The target was an SH3b domain-containing protein from Streptomyces.

Target sequence: MALRSAPNRGSQIIRFAHRGDAVSIFCKTGGETVQGNPLWYLLTDGTWAWGAARYIDTIGPAPRWC

Starting antibody Fv, with heavy (HC) and light (LC) chains each numbered sequentially: VH: QVQLQESGPGLVKPSETLSLTCTVSGGSVITPIYFWGWIRQPPGKGLEWIGSILGSGSTRYNPSLKSRVTISVDTSKNQFSLKMNSMTAADTAVYYCARIRLSPSPTRPGYVLRNLDYWGQGTLVTVSS VL: QSALTQPPSVSGAPGQRVAISCTGSSANIGAGEPVHWYQQLPRTAPKLLIYGNSERPSGVPDRFSGSQSGTSASLVITGLQPEDEADYFCQSFDESLRAIVFGTGTKVTVL

A model of the two together, with the target as the first chain:
């Protein structure tokens, strides 16, 4: 999946994540709805980037709002 | 260094729409950890957050103002803007743009810092007939 | 109504200590949301003074310090200087409103 500069699919692609990759979620915000899910996660792995929550399974406590 | 500068009319008639622009220099409006905010301060009074925008369009608004506020970004000009409809005398204030930095709390895991680290110099908007 | 309440004014002589309280609720400071402080000199924009409850940005003197406990935060100025005469605002995040909230503001007068 593309990880982006803003919580929408029109923003710049910063990097990619693949199925099965572990990611570190910093916080969540609302953004473009992707397949019925309006949430996006700010990810901290290396370079800060936004990923659509639809494609990210969470482990542990729910992220806080940005 | 990053600098923010407000521009727009200083006088608005009652019931009309305020339109302000903030020009960002020394940094990019397209940065994942920065929200770009508008704050106002009525003369002799306190600060009120109006709303903010992330990069290319995710917005958040003060619930008390949400019905009449629109914030937008023009990435090609490195600018973000405020429109506020139905202005009244109560909306007379100095309007500031600011950068809101997201960062981890050093003492509380999982908590988010949201400090306003750079401010424009402000522009007075007077609502008068 | 402001979500964060501050005393309208405090005063002290040069060299003295003043403290400014910032009182919130269980929806903001009491929920663990960090507190930031801004100094606003007359006719100027606010400037970040303290962030993350107690962190000082580069260039802020160590006579400024911040703390948080329960639903409240405090800004302390020691060794008060004439140039510290300004308005001071706290800021946090309200989880219920999902909004940035500012304190009511405190004018510091140097006697």
């Amino acid at each position: 999946m593309a990880l982006r500069s803003a919580p929408n699919r029109g923003s710049q692609i910063i990097r990619f994540a693949h199925r099965g990759d572990a990611v570190s979620i910093f916080c969540k915000t609302g953004g473009e709805t992707v397949q019925g899910n309006p949430l996006w996660y700010l990810l901290t792995d290396g370079t800060w980037a936004w990923g659509a929550a639809r494609y990210i399974d969470t482990i542990g406590p729910a992220p806080r709002w940005c | 260094q990053v600098q923010l500068q407000e521009s727009g009319p200083g006088l608005v008639k009652p019931s009309e729409t305020l339109s302000l622009t903030c020009t960002v220099s020394g940094g990019s409006v397209i940065t994942p950890i920065y929200f770009w905010g508008w704050i106002r301060q009525p003369p002799g009074k306190g600060l009120e957050w109006i709303g903010s925008i992330l990069g290319s369009g995710s917005t958040r608004y003060n619930p008390s103002l949400k019905s009449r506020v629109t914030i937008s970004v023009d990435t090609s000009k490195n600018q973000f803007s405020l429109k506020m409809n139905s202005m009244t005398a109560a909306d007379t204030a100095v309007y500031y743009c600011a950068r809101i930095r997201l960062s981890p709390s050093p003492t509380r895991p999982g908590y988010v810092l949201r400090n306003l680290d750079y401010w424009g110099q402000g522009t007075l908007v007077t609502v008068s007939s | 109504q402001s979500a964060l309440t501050q005393p309208p004014s405090v005063s002290g002589a040069p060299g003295q200590r003043v403290a400014i309280s910032c009182t919130g609720s269980s929806a903001n400071i009491g929920a663990g949301e960090p507190v930031h402080w801004y100094q606003q000199l007359p006719r100027t924009a606010p400037k970040l003074l303290i962030y993350g409850n107690s962190e000082r940005p580069s260039g802020v003197p160590d006579r400024f310090s911040g703390s948080q406990s329960g639903t409240s935060a405090s800004l302390v100025i020691t060794g008060l200087q004439p140039e510290d005469e300004a308005d001071y605002f706290c800021q946090s995040f309200d989880e219920s409103l999902r909004a940035i909230v500012f304190g009511t503001g405190t004018k510091v007068t140097v006697l």

All structures and binding effects described here were predicted, not measured.

On a quick pass, HC G57->A/V112->L/R114->G seemed to hurt predicted binding. In the starting design, HC G57 in CDR-H2 had grazed target N8. In CDR-H3, HC V112 had rested on target F26, and HC R114 had hydrogen-bonded to the backbone of target W65 and C66. Glycine cannot replace those side-chain bonds, but the variant had no reliable pose, and no single mutation could be blamed.

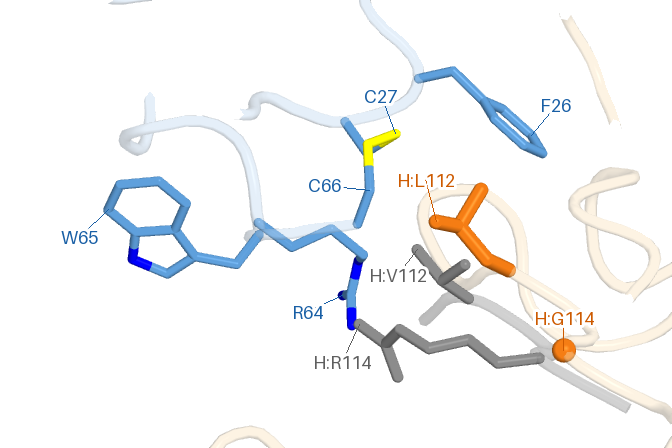
HC V112->L and R114->G near target F26, R64, W65 and C66, with old side chains gray, new ones orange and target residues blue. Dashes in these pictures mark polar contacts in a single prediction; only those that persist from model to model count as bonds in the text.

The HC I33->M/L54->N/G57->L/R114->Y variant looked like a worse binder than the running best in the predictions. HC I33 in CDR-H1 had leaned on target W48, and HC L54 in CDR-H2 on target P7 and W50. Putting polar asparagine against those rings may have been costly, as may losing the arginine, though the pose was too uncertain to tell.

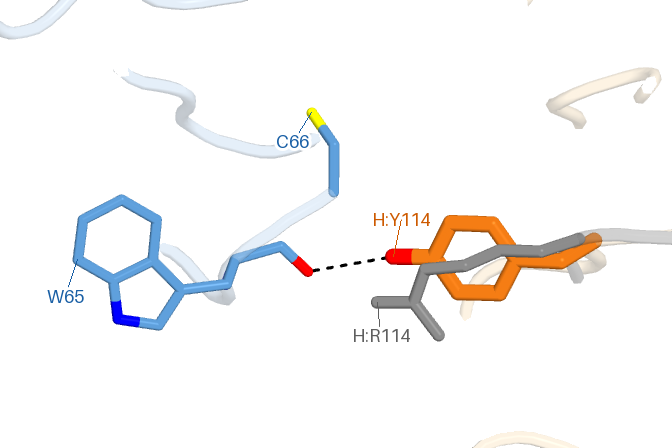
HC R114->Y beside target W65 and C66.

Relative to the running best, HC L102->F made the predicted interaction weaker. This CDR-H3 leucine had sat against target C66. Phenylalanine is also hydrophobic, so its bulkier, rigid ring was a likelier problem than polarity, although no dependable pose emerged.

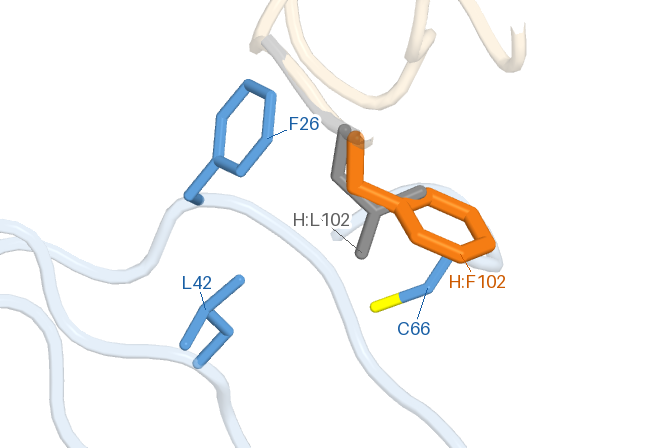
HC L102->F laid onto the earlier design's pose, with target F26, L42 and C66.

For HC L54->M/R60->G/R114->T with LC F93->L, the computed result was a loss in binding. HC R60 in CDR-H2 had hydrogen-bonded to target T29 and the G30 backbone, while LC F93 had no lasting contact. The variant removed both bonding arginines and altered the side chain against target W50. It could not be placed with confidence, leaving the cause open.

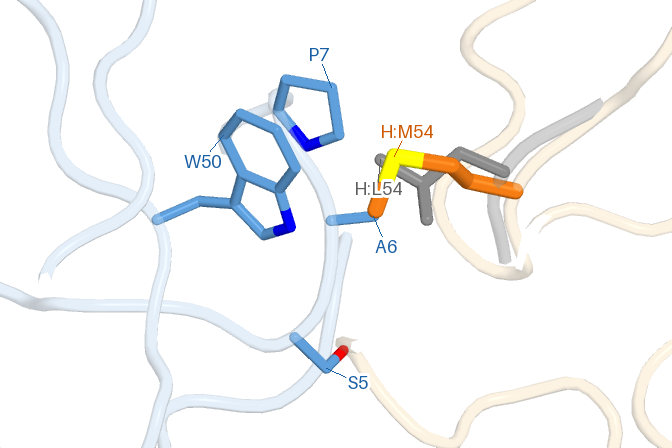
HC L54->M laid onto the earlier design's pose, with target S5, A6, P7 and W50.

HC P32->G/L54->E/S58->N seemed to hurt predicted binding. HC P32 in CDR-H1 had touched target S5 and W48, its backbone bonding to W50, and HC S58 had bonded to the target G30 backbone. Glycine could have loosened the loop, and glutamate brought charge to a hydrophobic site, but no trustworthy pose supported either idea.

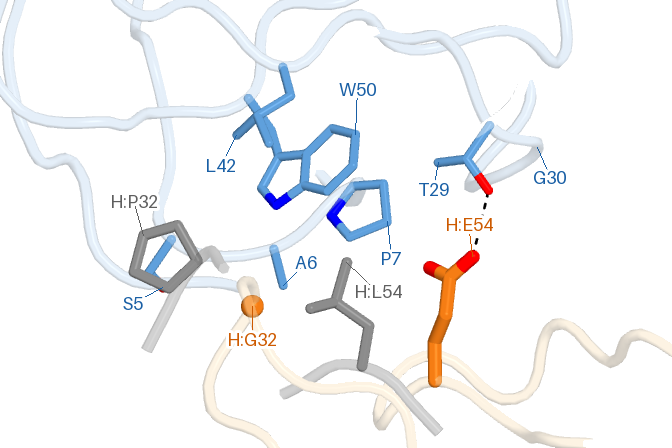
HC P32->G and L54->E among target S5, P7, T29, G30, L42 and W50.

The HC L54->I variant looked like a far better binder in the predictions and became the running best. Isoleucine met target P7 and W50 just as leucine had, and HC R60 gained a hydrogen bond to the target C66 backbone. Branching closer to the main chain may have improved the fit, though the contacts hardly explained so large a gain.

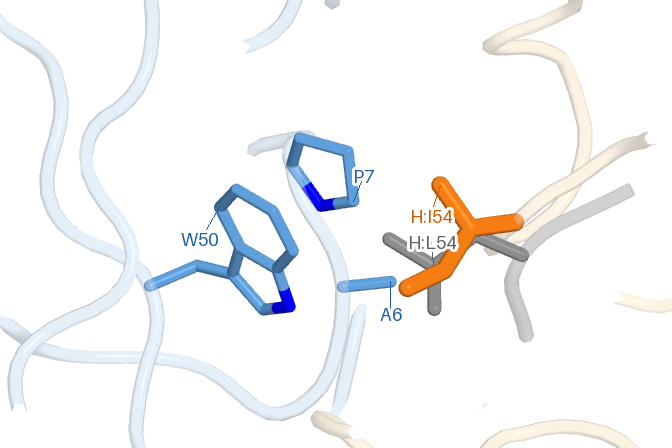
HC L54->I beside target A6, P7 and W50.

Relative to this new running best, HC I33->P weakened the predicted interaction. Proline kept the contact with target W48, and HC P32, F35 and S58 picked up contacts with target I14, W50 and P7, respectively. However, hydrogen bonds were lost between the HC P32 backbone and target W50, and between HC R60 and target C66. Consecutive prolines may have constrained CDR-H1 awkwardly.

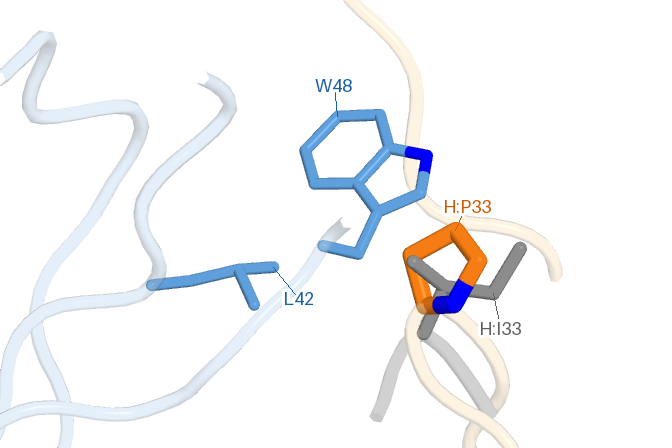
HC I33->P near target L42 and W48.

Binding was modelled for HC V112->T, and the result was a large loss. Valine had lain against target F26. Threonine has nearly the same shape but trades a methyl for a hydroxyl, which suggested that this spot needed a nonpolar surface. The variant gave no reliable pose to check that against.

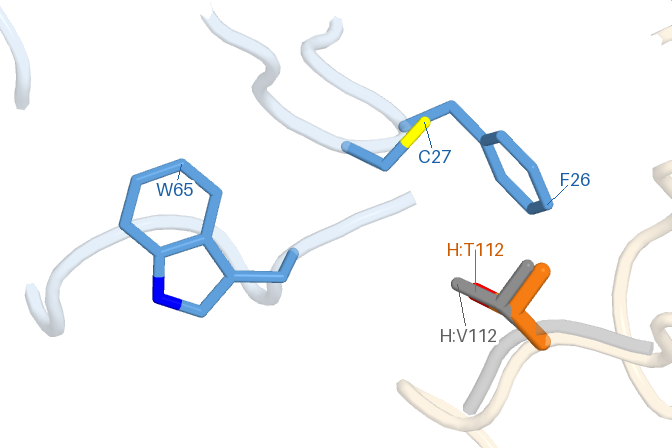
HC V112->T with target F26, C27 and W65.

HC I33->V/S56->P/S58->Y with LC E95->N seemed binding-neutral in the predictions and was not kept. HC V33 still touched target W48. HC P56 made a backbone hydrogen bond to target N8, which serine had by then only brushed. HC Y58 gave up the bond to target G30 but bonded to T29 and lay along T29 to G31. Meanwhile, LC E95 in CDR-L3 lost its salt bridge to target R64, so gains and losses may have cancelled.

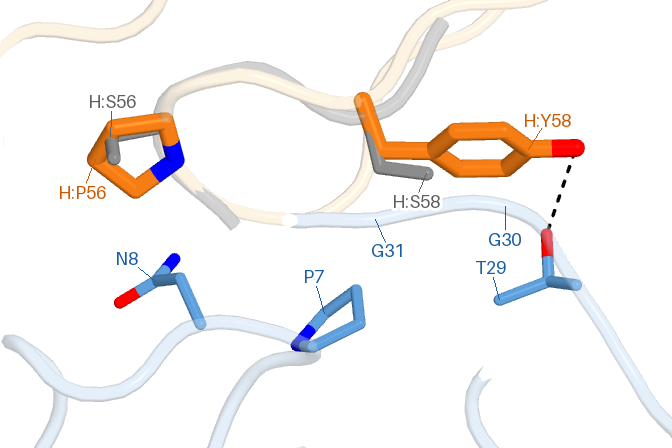
HC S58->Y and S56->P near target P7, N8, T29, G30 and G31.

The HC I33->Y/F35->Y/S56->R/S103->V variant looked like a far worse binder in the modelling. HC I33 and F35 had contacted target W48 and C66, while HC S56 and S103 had only skimmed target N8 and F26. Every replacement was larger, making crowding plausible, but the pose remained unresolved.

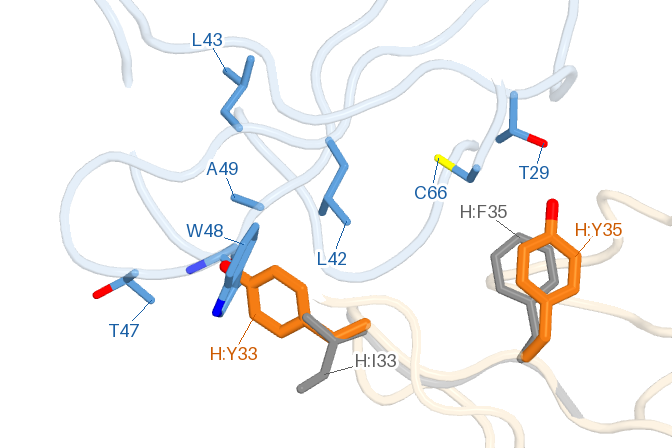
HC F35->Y and I33->Y laid onto the earlier design's pose, near target T29, L42, W48 and C66.

Relative to the running best, HC P32->Q/I33->P/G57->I made the predicted interaction stronger, and all three mutations were carried forward. HC Q32 lay against target W48 and W50, giving up the S5 contact and the backbone bond. HC P33 stayed on target W48, and HC I57 reached target P7 and N8, where glycine had made no steady contact. HC S58 added a bond to target T29 and HC L102 reached target F26, while HC I54 left target P7 and HC P104 left target W48. Proline at HC 33 had hurt alone, so its effect apparently depended on the accompanying mutations.

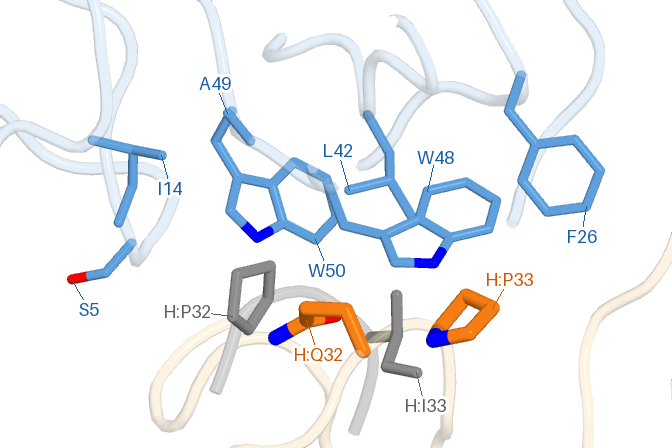
HC P32->Q and I33->P among target S5, I14, L42, W48 and W50.

For HC R60->N, the computed result was parity with the running best, which stayed unchanged. The shorter asparagine lost arginine's hydrogen bond to the target C66 backbone and found no steady replacement. That bond seemed to be worth little here, perhaps because water could satisfy the same groups.

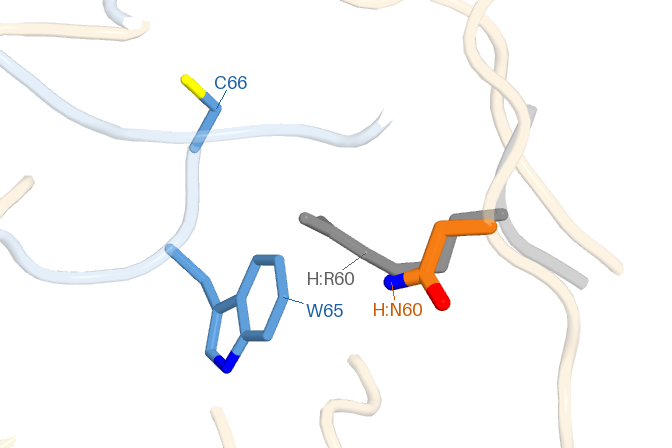
HC R60->N near target W65 and C66.

On a quick pass, HC F35->Q/I54->L/I57->V/Y111->A seemed to hurt predicted binding. HC Q35 replaced nonpolar contact with target C66 by a bond to its backbone, and HC L54 touched target T29 and C66 as well as W50. However, HC V57 kept target P7 but lost N8, and HC Q32 left target W50. In CDR-H3, HC Y111 had both bonded to and lain against target R64, which alanine scarcely reached. These losses, or undoing the favorable isoleucine at HC 54, could have outweighed the new contacts.

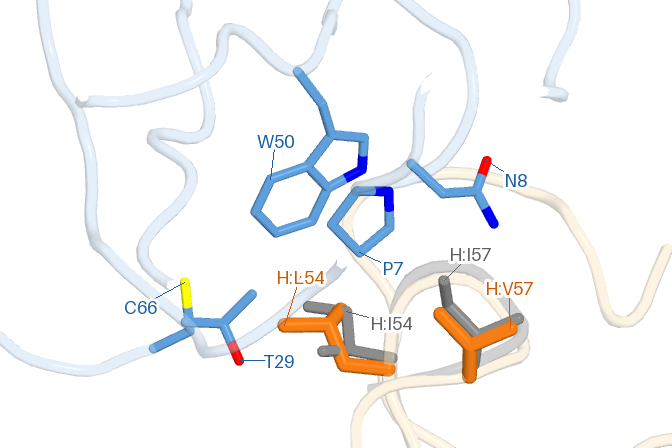
HC I54->L and I57->V with target P7, N8, T29, W50 and C66.

The HC F35->V variant looked like neither a better nor a worse binder in the predictions and was set aside. Valine fell short of target C66, but HC I54 gained contact with it and with target T29, possibly compensating. HC R60 traded its bond to target C66 for contact with W65. An aromatic ring at HC 35 appeared dispensable.

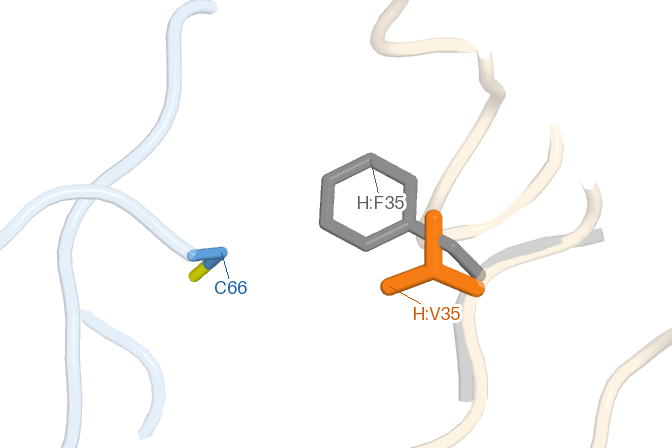
HC F35->V beside target C66.

Relative to the running best, HC T31->V/F35->M/R60->N/L113->A strengthened the predicted interaction, and this variant took its place. Flexible HC M35 kept the contact with target C66, while HC N60 again lacked arginine's bond. HC 31 and 113 had no steady target contact before or after. HC Q32 gained target L42 and HC I54 gained target T29 and C66, although HC R114 no longer rested against C66. Better nonpolar packing was a possible reason, but no single mutation could be credited.

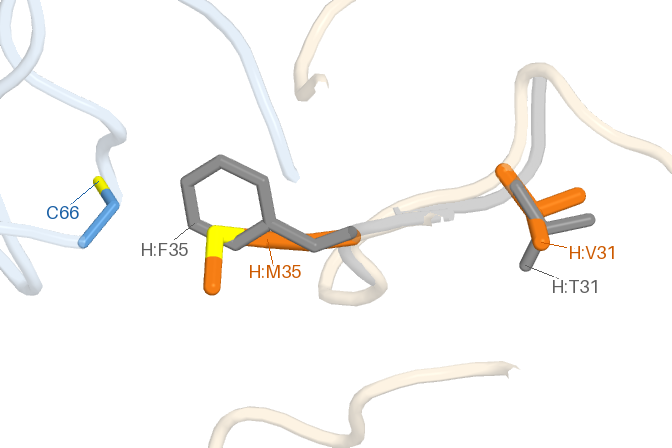
HC F35->M and T31->V, with target C66.

Binding was modelled for HC P33->D/I54->Y/L102->T, and the result was a large loss. HC P33 had contacted target W48, HC I54 target T29, W50 and C66, and HC L102 target F26 and C66. Bringing charge, bulk and polarity to these largely hydrophobic sites probably disrupted them, though no credible pose showed how.

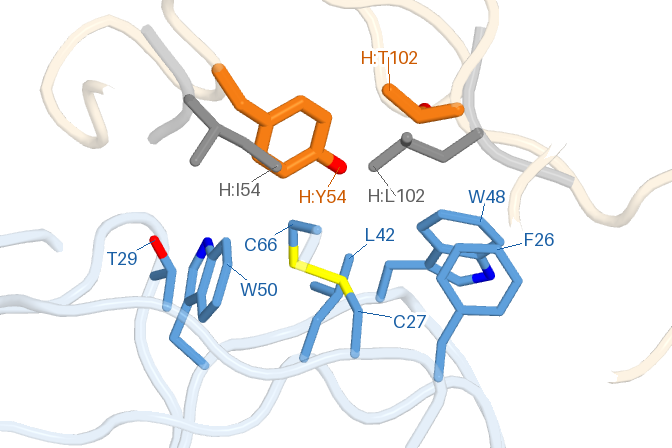
HC I54->Y and L102->T among target F26, T29, L42, W48, W50 and C66.

LC R98->Y seemed to hurt predicted binding badly. Tyrosine at this CDR-L3 position still lay against target W65, but HC L102 lost contact with target C66. Arginine can stack its positive charge against a tryptophan ring, which tyrosine cannot reproduce. That might have mattered, since the contact changes were small for such a drop.

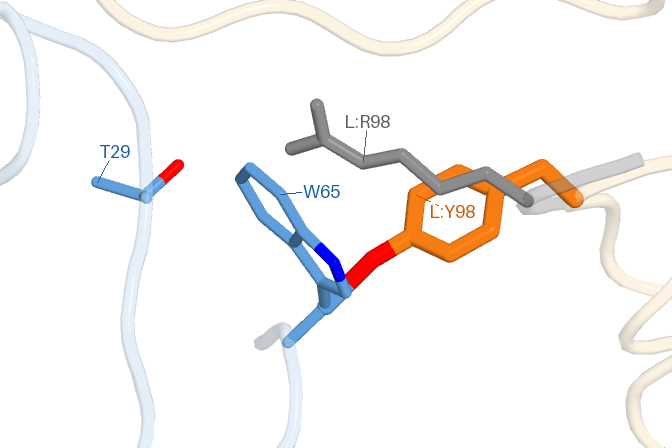
LC R98->Y near target T29 and W65.

The HC P33->N/I54->L/P104->R variant looked like a far worse binder in the predictions. Each new side chain kept its predecessor's partners: target W48 for HC N33, target T29, W50 and C66 for HC L54, and target F26 for HC R104. Elsewhere, HC Q32 exchanged target L42 and W50 for S5, and HC M35 lost target C66, despite new contacts from HC G110 and R114. Removing both prolines may have loosened the loops, and the return to leucine may also have contributed.

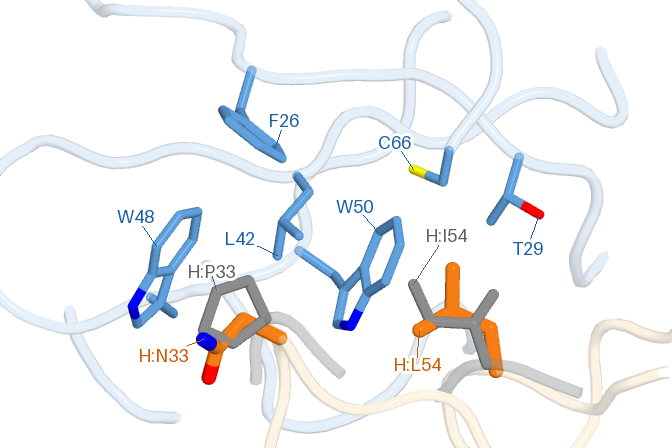
HC I54->L and P33->N with target F26, T29, L42, W48, W50 and C66.

The best design overall carried HC T31->V/P32->Q/I33->P/F35->M/L54->I/G57->I/R60->N/L113->A and an unchanged LC. It had a confidently modelled interface and was predicted to bind far better than the start.

Final sequence: VH: QVQLQESGPGLVKPSETLSLTCTVSGGSVIVQPYMWGWIRQPPGKGLEWIGSIIGSISTNYNPSLKSRVTISVDTSKNQFSLKMNSMTAADTAVYYCARIRLSPSPTRPGYVARNLDYWGQGTLVTVSS VL: QSALTQPPSVSGAPGQRVAISCTGSSANIGAGEPVHWYQQLPRTAPKLLIYGNSERPSGVPDRFSGSQSGTSASLVITGLQPEDEADYFCQSFDESLRAIVFGTGTKVTVL

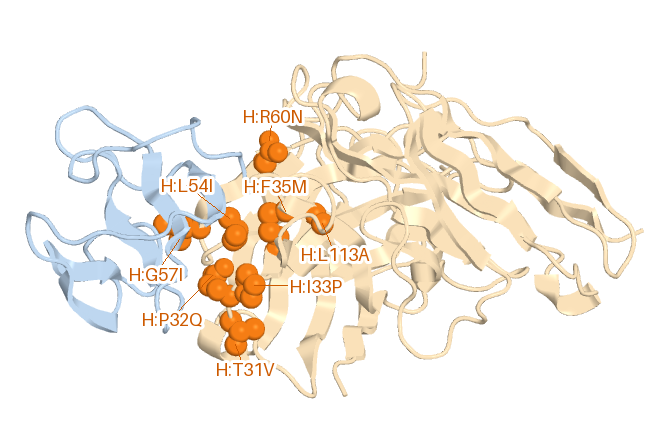
The whole final complex, with the target pale blue, the binder pale orange and side chains that differ from the start as orange spheres.

The predictions favored mostly aliphatic side chains against the target's hydrophobic surface. The clearest preferences were isoleucine at HC 54 against target T29, W50 and C66, leucine at HC 102 against target F26 and C66, and valine at HC 112 against target F26, where HC P104 also sat. HC Q32 and P33 over target W48, with HC I57 on target P7 and N8, were favored as a set. HC 35 accommodated phenylalanine, valine or, alongside other mutations, methionine, and HC 60 did not need arginine.

Around this core, the predictions favored arginine at LC 98 against target W65. The best design also kept hydrogen bonds from HC S58 to target T29 and G30, HC Y111 to target R64 and HC R114 to the target W65 backbone, plus the LC E95 salt bridge to target R64, though none was tested alone. The predictions argued against an aromatic ring at HC 102 or LC 98 and a hydroxyl at HC 112. With less certainty, because other mutations came along, they also disfavored polar or bulky residues at HC 33 and 54 and replacing HC R114.